The target is riboflavin biosynthesis protein RibD.

Target sequence: MAASLDGFIASESGDLSWLNNSMGKNEDYGFESTERRTGAYIMGANTFREVSKMGGGSKVPTYVVTHDQTLATKGRTELFSGDLRELVTRIKESIPQDKDICLFGGGGLVTEFVELGLIDELGLSIIPVVLGGGVPFFGRVSQWTTLELLECRHYPSGIVLLNYRLENKGKAPDGG

Starting binder: MLSERERELMALLLKIFFRTFGDDSDISDDEEARLKVEEYGNREYYDRLVKIMSKNHILIRNRR

A model of the two together, with the target as the first chain:
Amino acid sequence: MAASLDGFIASESGDLSWLNNSMGKNEDYGFESTERRTGAYIMGANTFREVSKMGGGSKVPTYVVTHDQTLATKGRTELFSGDLRELVTRIKESIPQDKDICLFGGGGLVTEFVELGLIDELGLSIIPVVLGGGVPFFGRVSQWTTLELLECRHYPSGIVLLNYRLENKGKAPDGG
Amino acid sequence: MLSERERELMALLLKIFFRTFGDDSDISDDEEARLKVEEYGNREYYDRLVKIMSKNHILIRNRR
């Protein structure tokens, strides 16, 4: 996921020039490696609507977390509402053991998965820009948590790629 | 108009995106990706693609 140095994934105006102008030639910020590791996708309804405007159906199992069960789907796409822990368990049983689940998150869905302790790895591309405001990368979490650095790489553009492991306890925020 | 750098990034992202979310008109290799950029490359489409693809890299490990 790409974010400004000061922790925003989008400007207040929704303009993307801060991101687009910062990307360097011949630099792959982990897009292909993430794709190769992914056996299924989870996304929210808003992300699904944007993906659907650009593509037809999914060739990789894709789960859309939504209460709107009337959304049209194609290919290997499935609507889901219910317990997110049960969804993750079901997906893991249905995909190859050497493949991971990629969360195509909006901020709210990411926050829910973090609070449930379901996220194992977090990839962040730090863009060499200070935005001063906008959509934050992290929403509010009930407890701070430590991260283990798995990878740190920098590019001639000034972009820094960080991969972290999260310590997952399987806890709800108030469940202590 | 998209710059040469933006066209290169668009081609990479389209290839990855349509390997996953494509249909019968899918972009499966570099040549098809570049042709798609030439036919449909505009600021709005590019911005949407970057926005979507920049939201990934959050993983749930399947170690069982």
């Amino acid at each position: 996921m790409a974010a400004s140095l000061d922790g925003f994934i989008a400007s207040e105006s929704g303009d993307l020039s801060w991101l687009n102008n910062s990307m360097g030639k011949n630099e792959d910020y982990g897009f292909e490696s993430t794709e190769r590791r992914t056996g299924a996708y989870i996304m929210g309804a808003n992300t699904f609507r944007e993906v659907s405007k650009m593509g037809g159906g999914s060739k990789v199992p894709t789960y859309v977390v939504t209460h709107d069960q009337t959304l049209a789907t194609k290919g290997r796409t499935e609507l889901f509402s219910g317990d997110l822990r049960e969804l993750v368990t079901r997906i893991k049983e249905s995909i190859p053991q050497d493949k991971d689940i990629c969360l195509f998150g909006g901020g709210g869905l990411v926050t829910e998965f973090v609070e449930l302790g379901l996220i194992d790895e977090l990839g962040l591309s730090i863009i060499p820009v200070v935005l001063g405001g906008g959509v934050p990368f992290f929403g509010r979490v009930s407890q701070w948590t430590t991260l283990e650095l798995l990878e740190c790489r920098h590019y001639p553009s000034g972009i820094v790629l960080l991969n972290y492991r999260l310590e997952n306890k399987g806890k709800a925020p108030d469940g202590g | 108009m998209l710059s040469e750098r933006e066209r290169e990034l668009m081609a990479l992202l389209l290839k990855i995106f349509f390997r996953t979310f494509g249909d019968d008109s899918d972009i499966s290799d570099d040549e098809e990706a570049r042709l798609k950029v030439e036919e449909y490359g505009n600021r709005e489409y590019y911005d949407r693609l970057v926005k979507i693809m920049s939201k990934n890299h959050i993983l749930i490990r399947n170690r069982r």

All structures here are computer models of the complex, and every binding outcome is predicted from them rather than measured.

Q: With the starting binder as the baseline, what follows from changing its leucine 12 to phenylalanine, arginine 19 to histidine and arginine 48 to tyrosine?

A: Predicted binding is about the same, so the baseline stays. Position 19 loses salt bridges to target Glu32 and Glu35, and position 48 loses its bridge to Glu50. New packing may compensate: Phe12 meets target Lys25 through Glu27, and Tyr48 reaches Lys53.

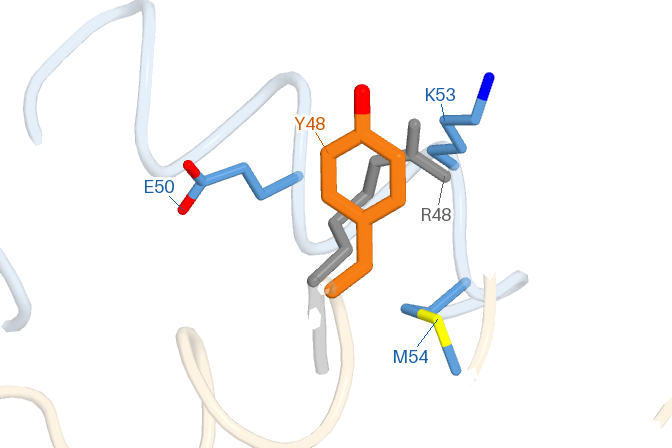
Arginine 48 (gray) to tyrosine (orange), with target Glu50, Lys53 and Met54 in blue. The close-ups each come from a single predicted structure, whose polar contacts are dashed; the discussion ignores those that don't recur across predictions.

Q: How does the binder fare with arginine 19 to glycine, lysine 55 to methionine and leucine 59 to phenylalanine?

A: It scores below the baseline. Met55 rests against target Thr47 and Phe104, and Phe59 reaches Thr34 and Arg37. Gly19, however, gives up the salt bridges and may loosen the first helix.

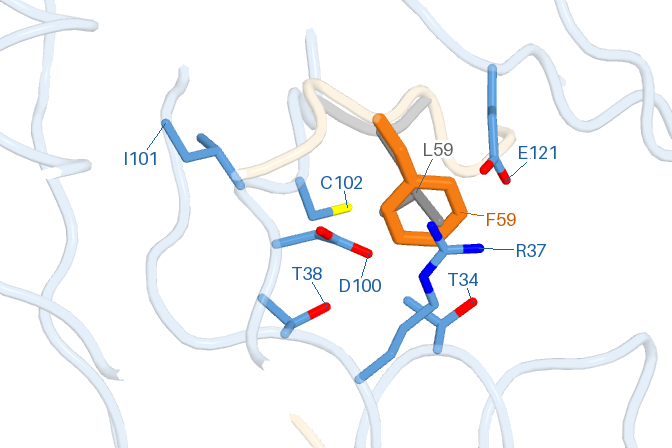
Leucine 59 to phenylalanine, with target Thr34, Arg37 and Cys102.

Q: What about threonine 20 to methionine, tyrosine 46 to phenylalanine and leucine 49 to isoleucine?

A: The prediction hardly moves, and nothing is kept. Met20 trades hydrogen bonds with target Ser58 and Lys59 for packing against Glu35 and Phe104. Positions 46 and 49 retain their target partners, Asn20 and Met54.

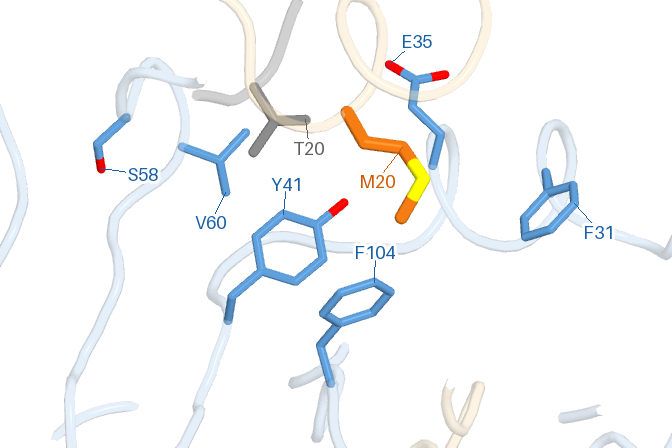
Threonine 20 to methionine, with target Glu35, Tyr41 and Phe104.

Q: What comes of arginine 19 to lysine, tyrosine 46 to threonine and asparagine 62 to leucine?

A: Predicted binding is weaker. Lys19 keeps the charge but not the salt bridges, and Thr46 only grazes target Asn20. In the binder's tail, nonpolar Leu62 cannot reproduce asparagine's hydrogen bonds to the backbone of target Lys92 and Pro96.

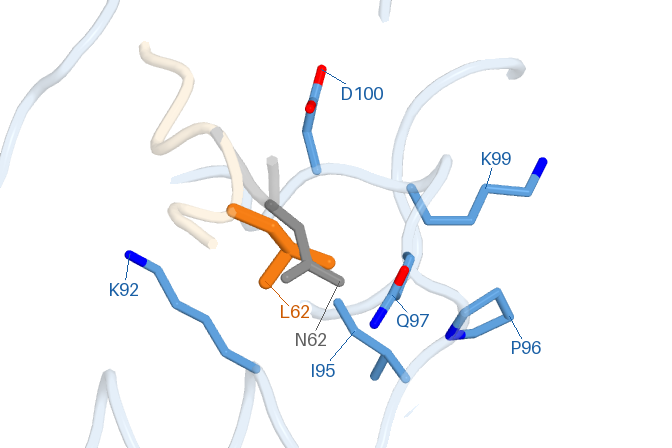
Asparagine 62 to leucine, with target Lys92, Ile95 and Pro96.

Q: Where does a trial of glutamate 8 to aspartate, phenylalanine 21 to serine and leucine 49 to methionine land?

A: Roughly level with the baseline, which stands. Ser21 abandons the hydrophobic patch of target Tyr41, Met43, Val51 and Phe104. Binder Phe17 shifts onto Phe104, but the contacts do not fully explain the tolerance.

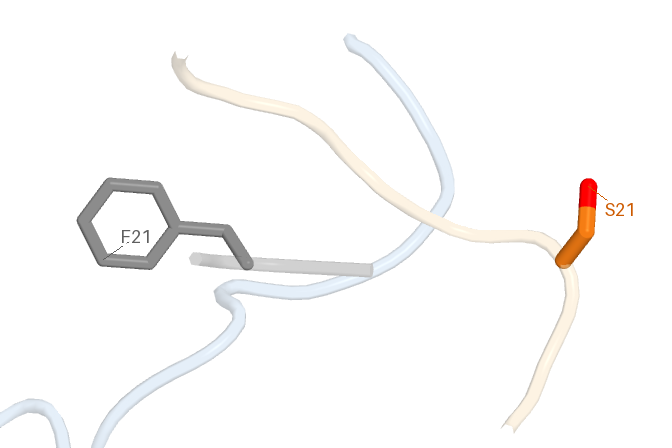
Phenylalanine 21 to serine, with the old binder overlaid on the new pose.

Q: What happens with phenylalanine 21 to serine, leucine 49 to tyrosine and leucine 59 to arginine?

A: The design falls far behind in the prediction. No reliable binding arrangement emerges, so new contacts cannot be read. Since the previous trial tolerates Ser21, suspicion falls on Tyr49, Arg59 or the combination.

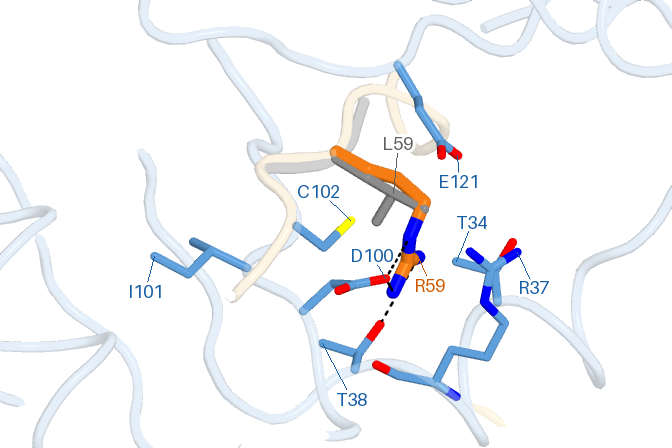
Leucine 59 to arginine, with target Arg37, Cys102 and Glu121.

Q: How do glutamate 8 to tryptophan, valine 50 to proline and isoleucine 52 to leucine compare?

A: Predicted binding is much weaker, and the binder's placement is uncertain. In the baseline, Val50 touches target Leu19, while Ile52 nestles against Val51, Met54 and Phe104. Proline may disrupt the third helix, which carries both binder residues.

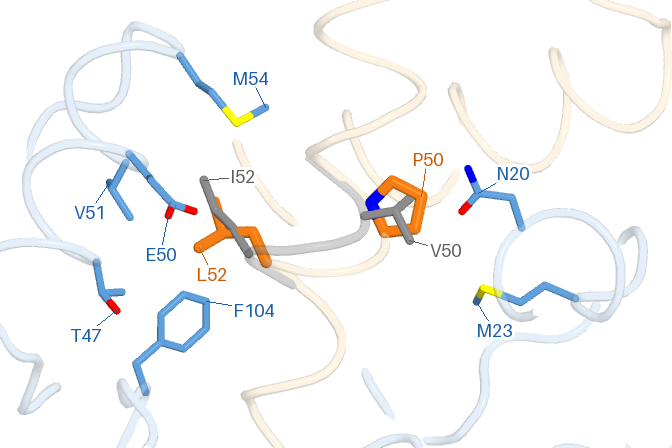
Isoleucine 52 to leucine and valine 50 to proline, with target Met23, Val51 and Met54.

Q: What is the effect of isoleucine 16 to phenylalanine, isoleucine 58 to aspartate and asparagine 62 to isoleucine?

A: The set is expected to reduce affinity. On the binder's strand, Ile58 sits among target Leu103, Val110, Ile119 and Leu122. Asp58 largely withdraws, plausibly because burying a charge is costly. Ile62 takes the place binder Ile60 holds in the baseline, suggesting a slipped strand.

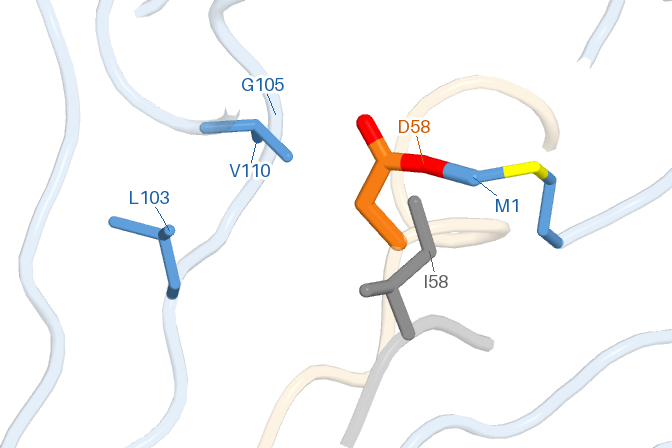
Isoleucine 58 to aspartate, old binder overlaid on the new pose, with target Leu103 and Val110.

Q: What results from glutamate 6 to leucine, leucine 13 to phenylalanine and arginine 19 to alanine?

A: This trial scores far below the baseline and yields no trustworthy complex. Alanine cannot form Arg19's salt bridges, and a larger residue 13 might crowd target Phe31, but neither explanation can be checked.

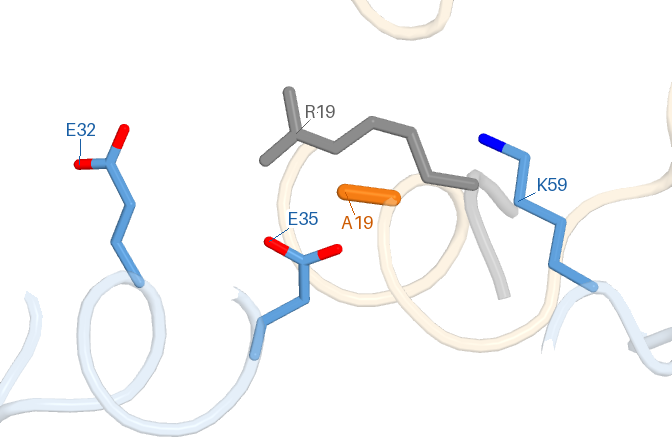
Arginine 19 to alanine, with target Glu32, Glu35 and Lys59.

Q: And tyrosine 46 to phenylalanine, histidine 57 to alanine and asparagine 62 to isoleucine?

A: These come out behind in the prediction. Ala57 loses histidine's packing against target Phe31 and its hydrogen bond to Thr34, probably leaving the site underfilled. Ile62 sacrifices asparagine's hydrogen bonds to the target backbone.

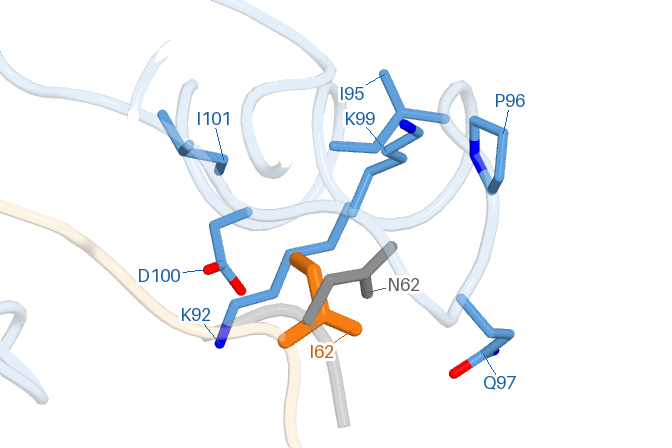
Asparagine 62 to isoleucine, with target Lys92, Ile95 and Ile101.

Q: How does the design respond to lysine 51 to serine, leucine 59 to phenylalanine and asparagine 62 to lysine?

A: Predicted binding is essentially unchanged, and the baseline remains. Ser51 touches target Leu16, and Phe59 broadens its packing. Unlike leucine or isoleucine, Lys62 still donates side-chain hydrogen bonds to the target backbone, at Lys92 and Ile95, which may explain its acceptance.

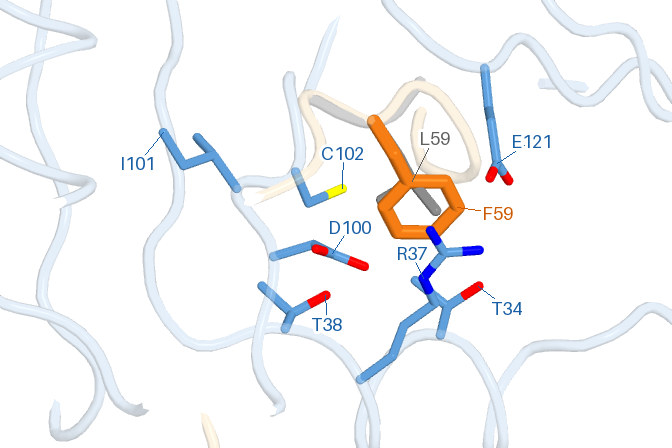
Leucine 59 to phenylalanine, with target Thr34, Arg37 and Glu121.

Q: What do lysine 55 to glutamate, leucine 59 to arginine and arginine 61 to alanine do?

A: They are expected to reduce affinity. Ala61 forfeits salt bridges to target Asp100 and Glu121. Arg59 pairs with Glu121 instead, but lies near the target's positive Arg37, possibly offsetting that gain.

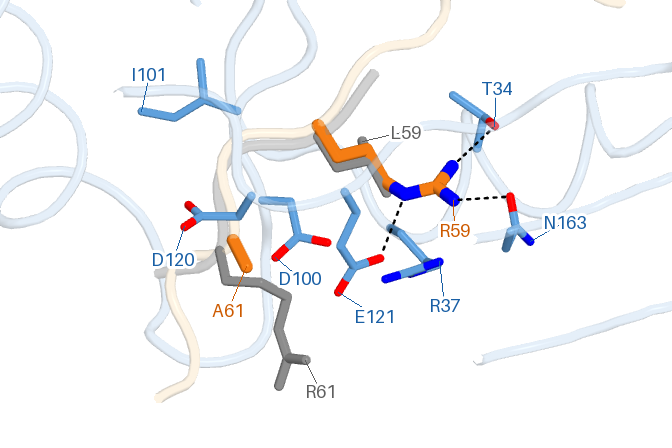
Leucine 59 to arginine and arginine 61 to alanine, with target Arg37, Asp100 and Glu121.

Q: What about leucine 49 to phenylalanine, lysine 55 to arginine and leucine 59 to proline?

A: The trial scores about even and is not adopted. Pro59, lacking an amide hydrogen, loses backbone pairing with target Asp120 and Glu121. Arg55 may compensate by hydrogen bonding to target Thr47 and leaning on Phe104.

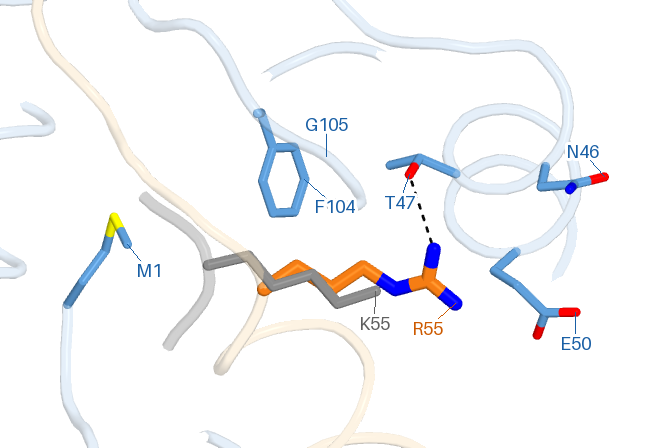
Lysine 55 to arginine, with target Thr47, Phe104 and Gly105.

Q: What follows from isoleucine 16 to histidine, threonine 20 to methionine and arginine 64 to asparagine?

A: Predicted binding is stronger, and this becomes the baseline. His16 stays against target Phe31 and adds a hydrogen bond to Glu35, while Met20 covers Phe31, Thr34 and Glu35. Asn64 removes a positive charge near target Lys92. Any of these could contribute, though Met20 brings no gain in its earlier combination. Binder Arg19 loses its salt bridges here, so they appear dispensable.

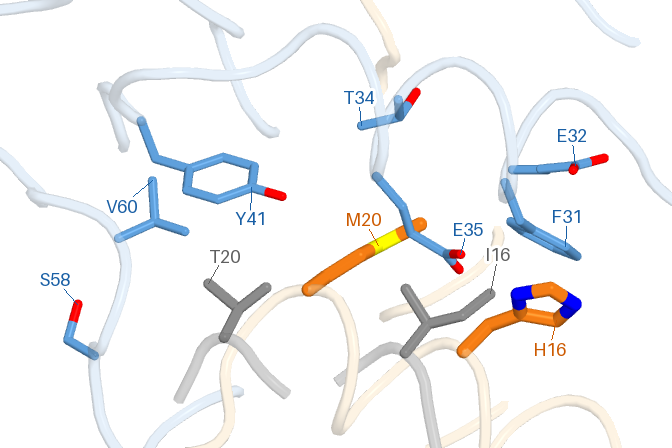
Threonine 20 to methionine and isoleucine 16 to histidine, with target Phe31, Thr34 and Glu35.

Q: How does this baseline fare with phenylalanine 17 to leucine, arginine 43 to glutamate and asparagine 56 to serine?

A: The variant scores below it. Ser56 gains hydrogen bonds to target Gly105, and Glu43 makes no lasting contact. Leu17 holds target Met54 but loses Val51 and Gly56, so reduced packing may be responsible.

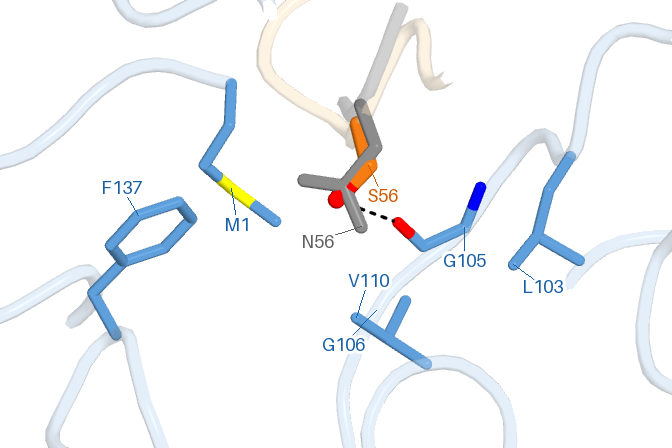
Asparagine 56 to serine, with target Met1 and Gly105.

Q: What comes of leucine 9 to isoleucine, histidine 57 to methionine and isoleucine 58 to asparagine?

A: The design comes out ahead in the prediction, and all three substitutions carry forward. Ile9 settles against target Met23 and Gly24. Met57 gives up hydrogen bonding to target Thr34 but reaches Cys102 and Phe104, plausibly a better hydrophobic fit. Asn58 packs less than isoleucine yet, unlike charged aspartate, preserves the backbone bond to target Leu103.

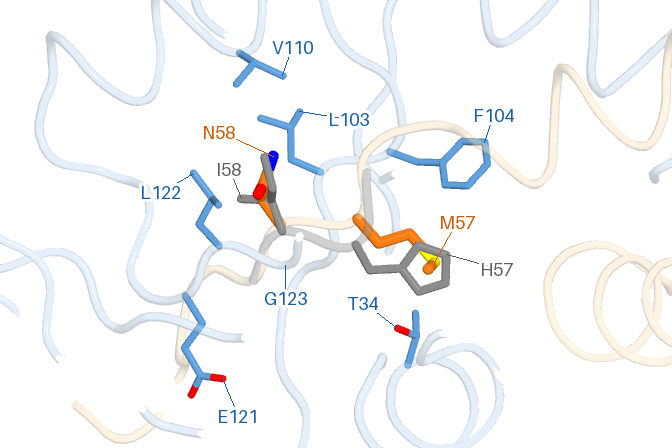
Histidine 57 to methionine and isoleucine 58 to asparagine, with target Thr34, Leu103 and Phe104.

Q: What happens with histidine 16 to lysine, methionine 20 to lysine and asparagine 56 to threonine?

A: Predicted binding is far weaker. Lys16 gains a salt bridge to target Asp28 but loses the Glu35 hydrogen bond, and Lys20 leaves target Phe31, Thr34 and Glu35 for Tyr41. Thr56 keeps its backbone bond, so the lysines, beside a partly hydrophobic surface, seem the likelier cause.

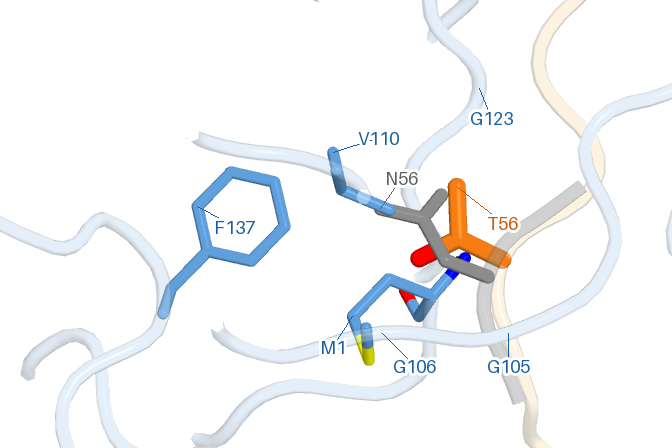
Asparagine 56 to threonine, with target Met1 and Gly105.

Q: Where do isoleucine 9 to leucine, aspartate 23 to asparagine and asparagine 56 to glutamine leave the design?

A: Near the baseline in the prediction, so none is kept. Leu9 still touches target Met23, the binder's Asn23 remains peripheral, and Gln56 preserves the backbone bond to target Gly105.

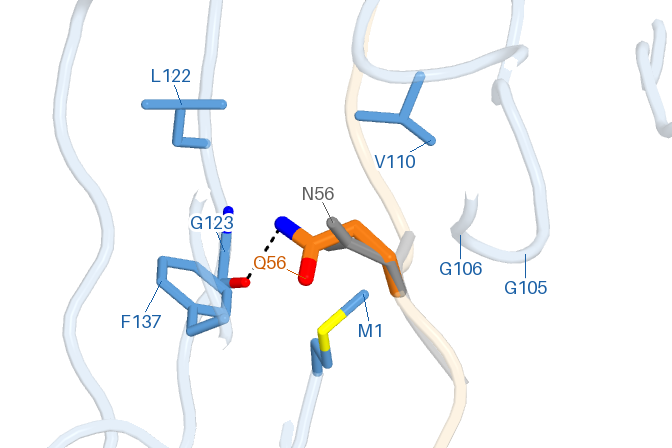
Asparagine 56 to glutamine, with target Met1 and Gly105.

Q: What is the effect of leucine 12 to histidine, arginine 48 to leucine and asparagine 56 to alanine?

A: Together they are expected to enhance affinity, and they join the baseline. His12 adds a hydrogen bond to the backbone of target Glu27. Leu48 extends packing from target Met54 to Glu50 and Lys53. Ala56 keeps the bond to target Gly105, which needs only backbone atoms. No single substitution can be credited.

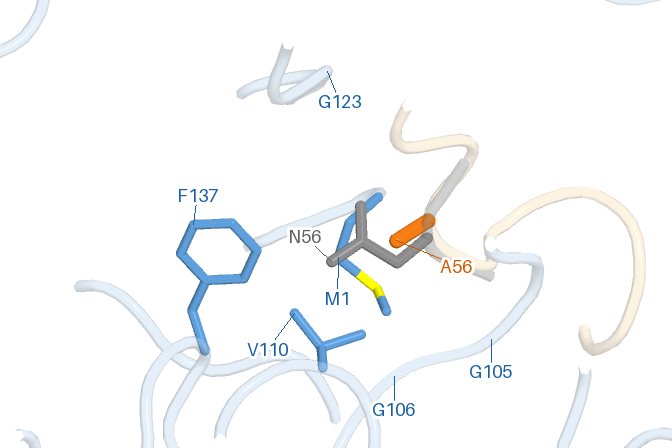
Asparagine 56 to alanine, with target Met1 and Gly105.

This last design is the best overall, with predicted binding far stronger than at the start: MLSEREREIMAHLLKHFFRMFGDDSDISDDEEARLKVEEYGNREYYDLLVKIMSKAMNLIRNRN

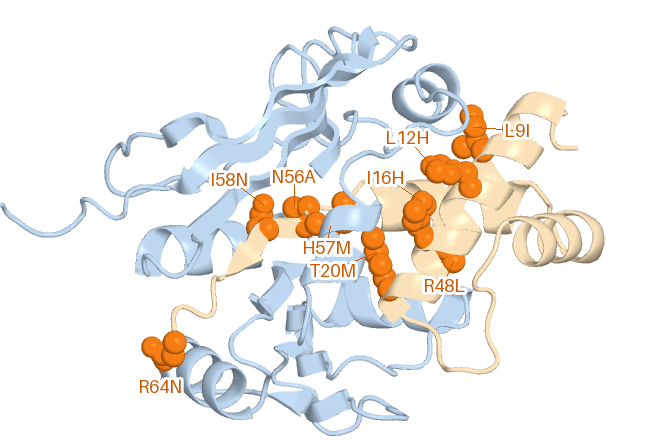
The final complex, with the target pale blue, the binder pale orange and side chains that differ from the start as orange spheres.

The predictions favor a binder that grips this target with two helices and a strand. On the first helix, they favor Met20 against target Phe31, histidines that both pack and hydrogen bond at 12 and 16, and Phe17 over target Val51 and Met54. The third helix adds nonpolar Leu48 and Ile52 around that same Met54.

Along the strand and tail, the preferred design pairs backbones with the target and uses hydrophobic side chains at 57 and 60, an uncharged residue at 58, Arg61 facing target Asp100 and Glu121, and a hydrogen-bond donor at 62.

Because substitutions come in groups, the warnings are tentative: avoid lysines at 16 and 20, glycine or alanine at 19, proline at 50, alanine at 57, aspartate at 58, arginine at 59 and nonpolar residues at 62.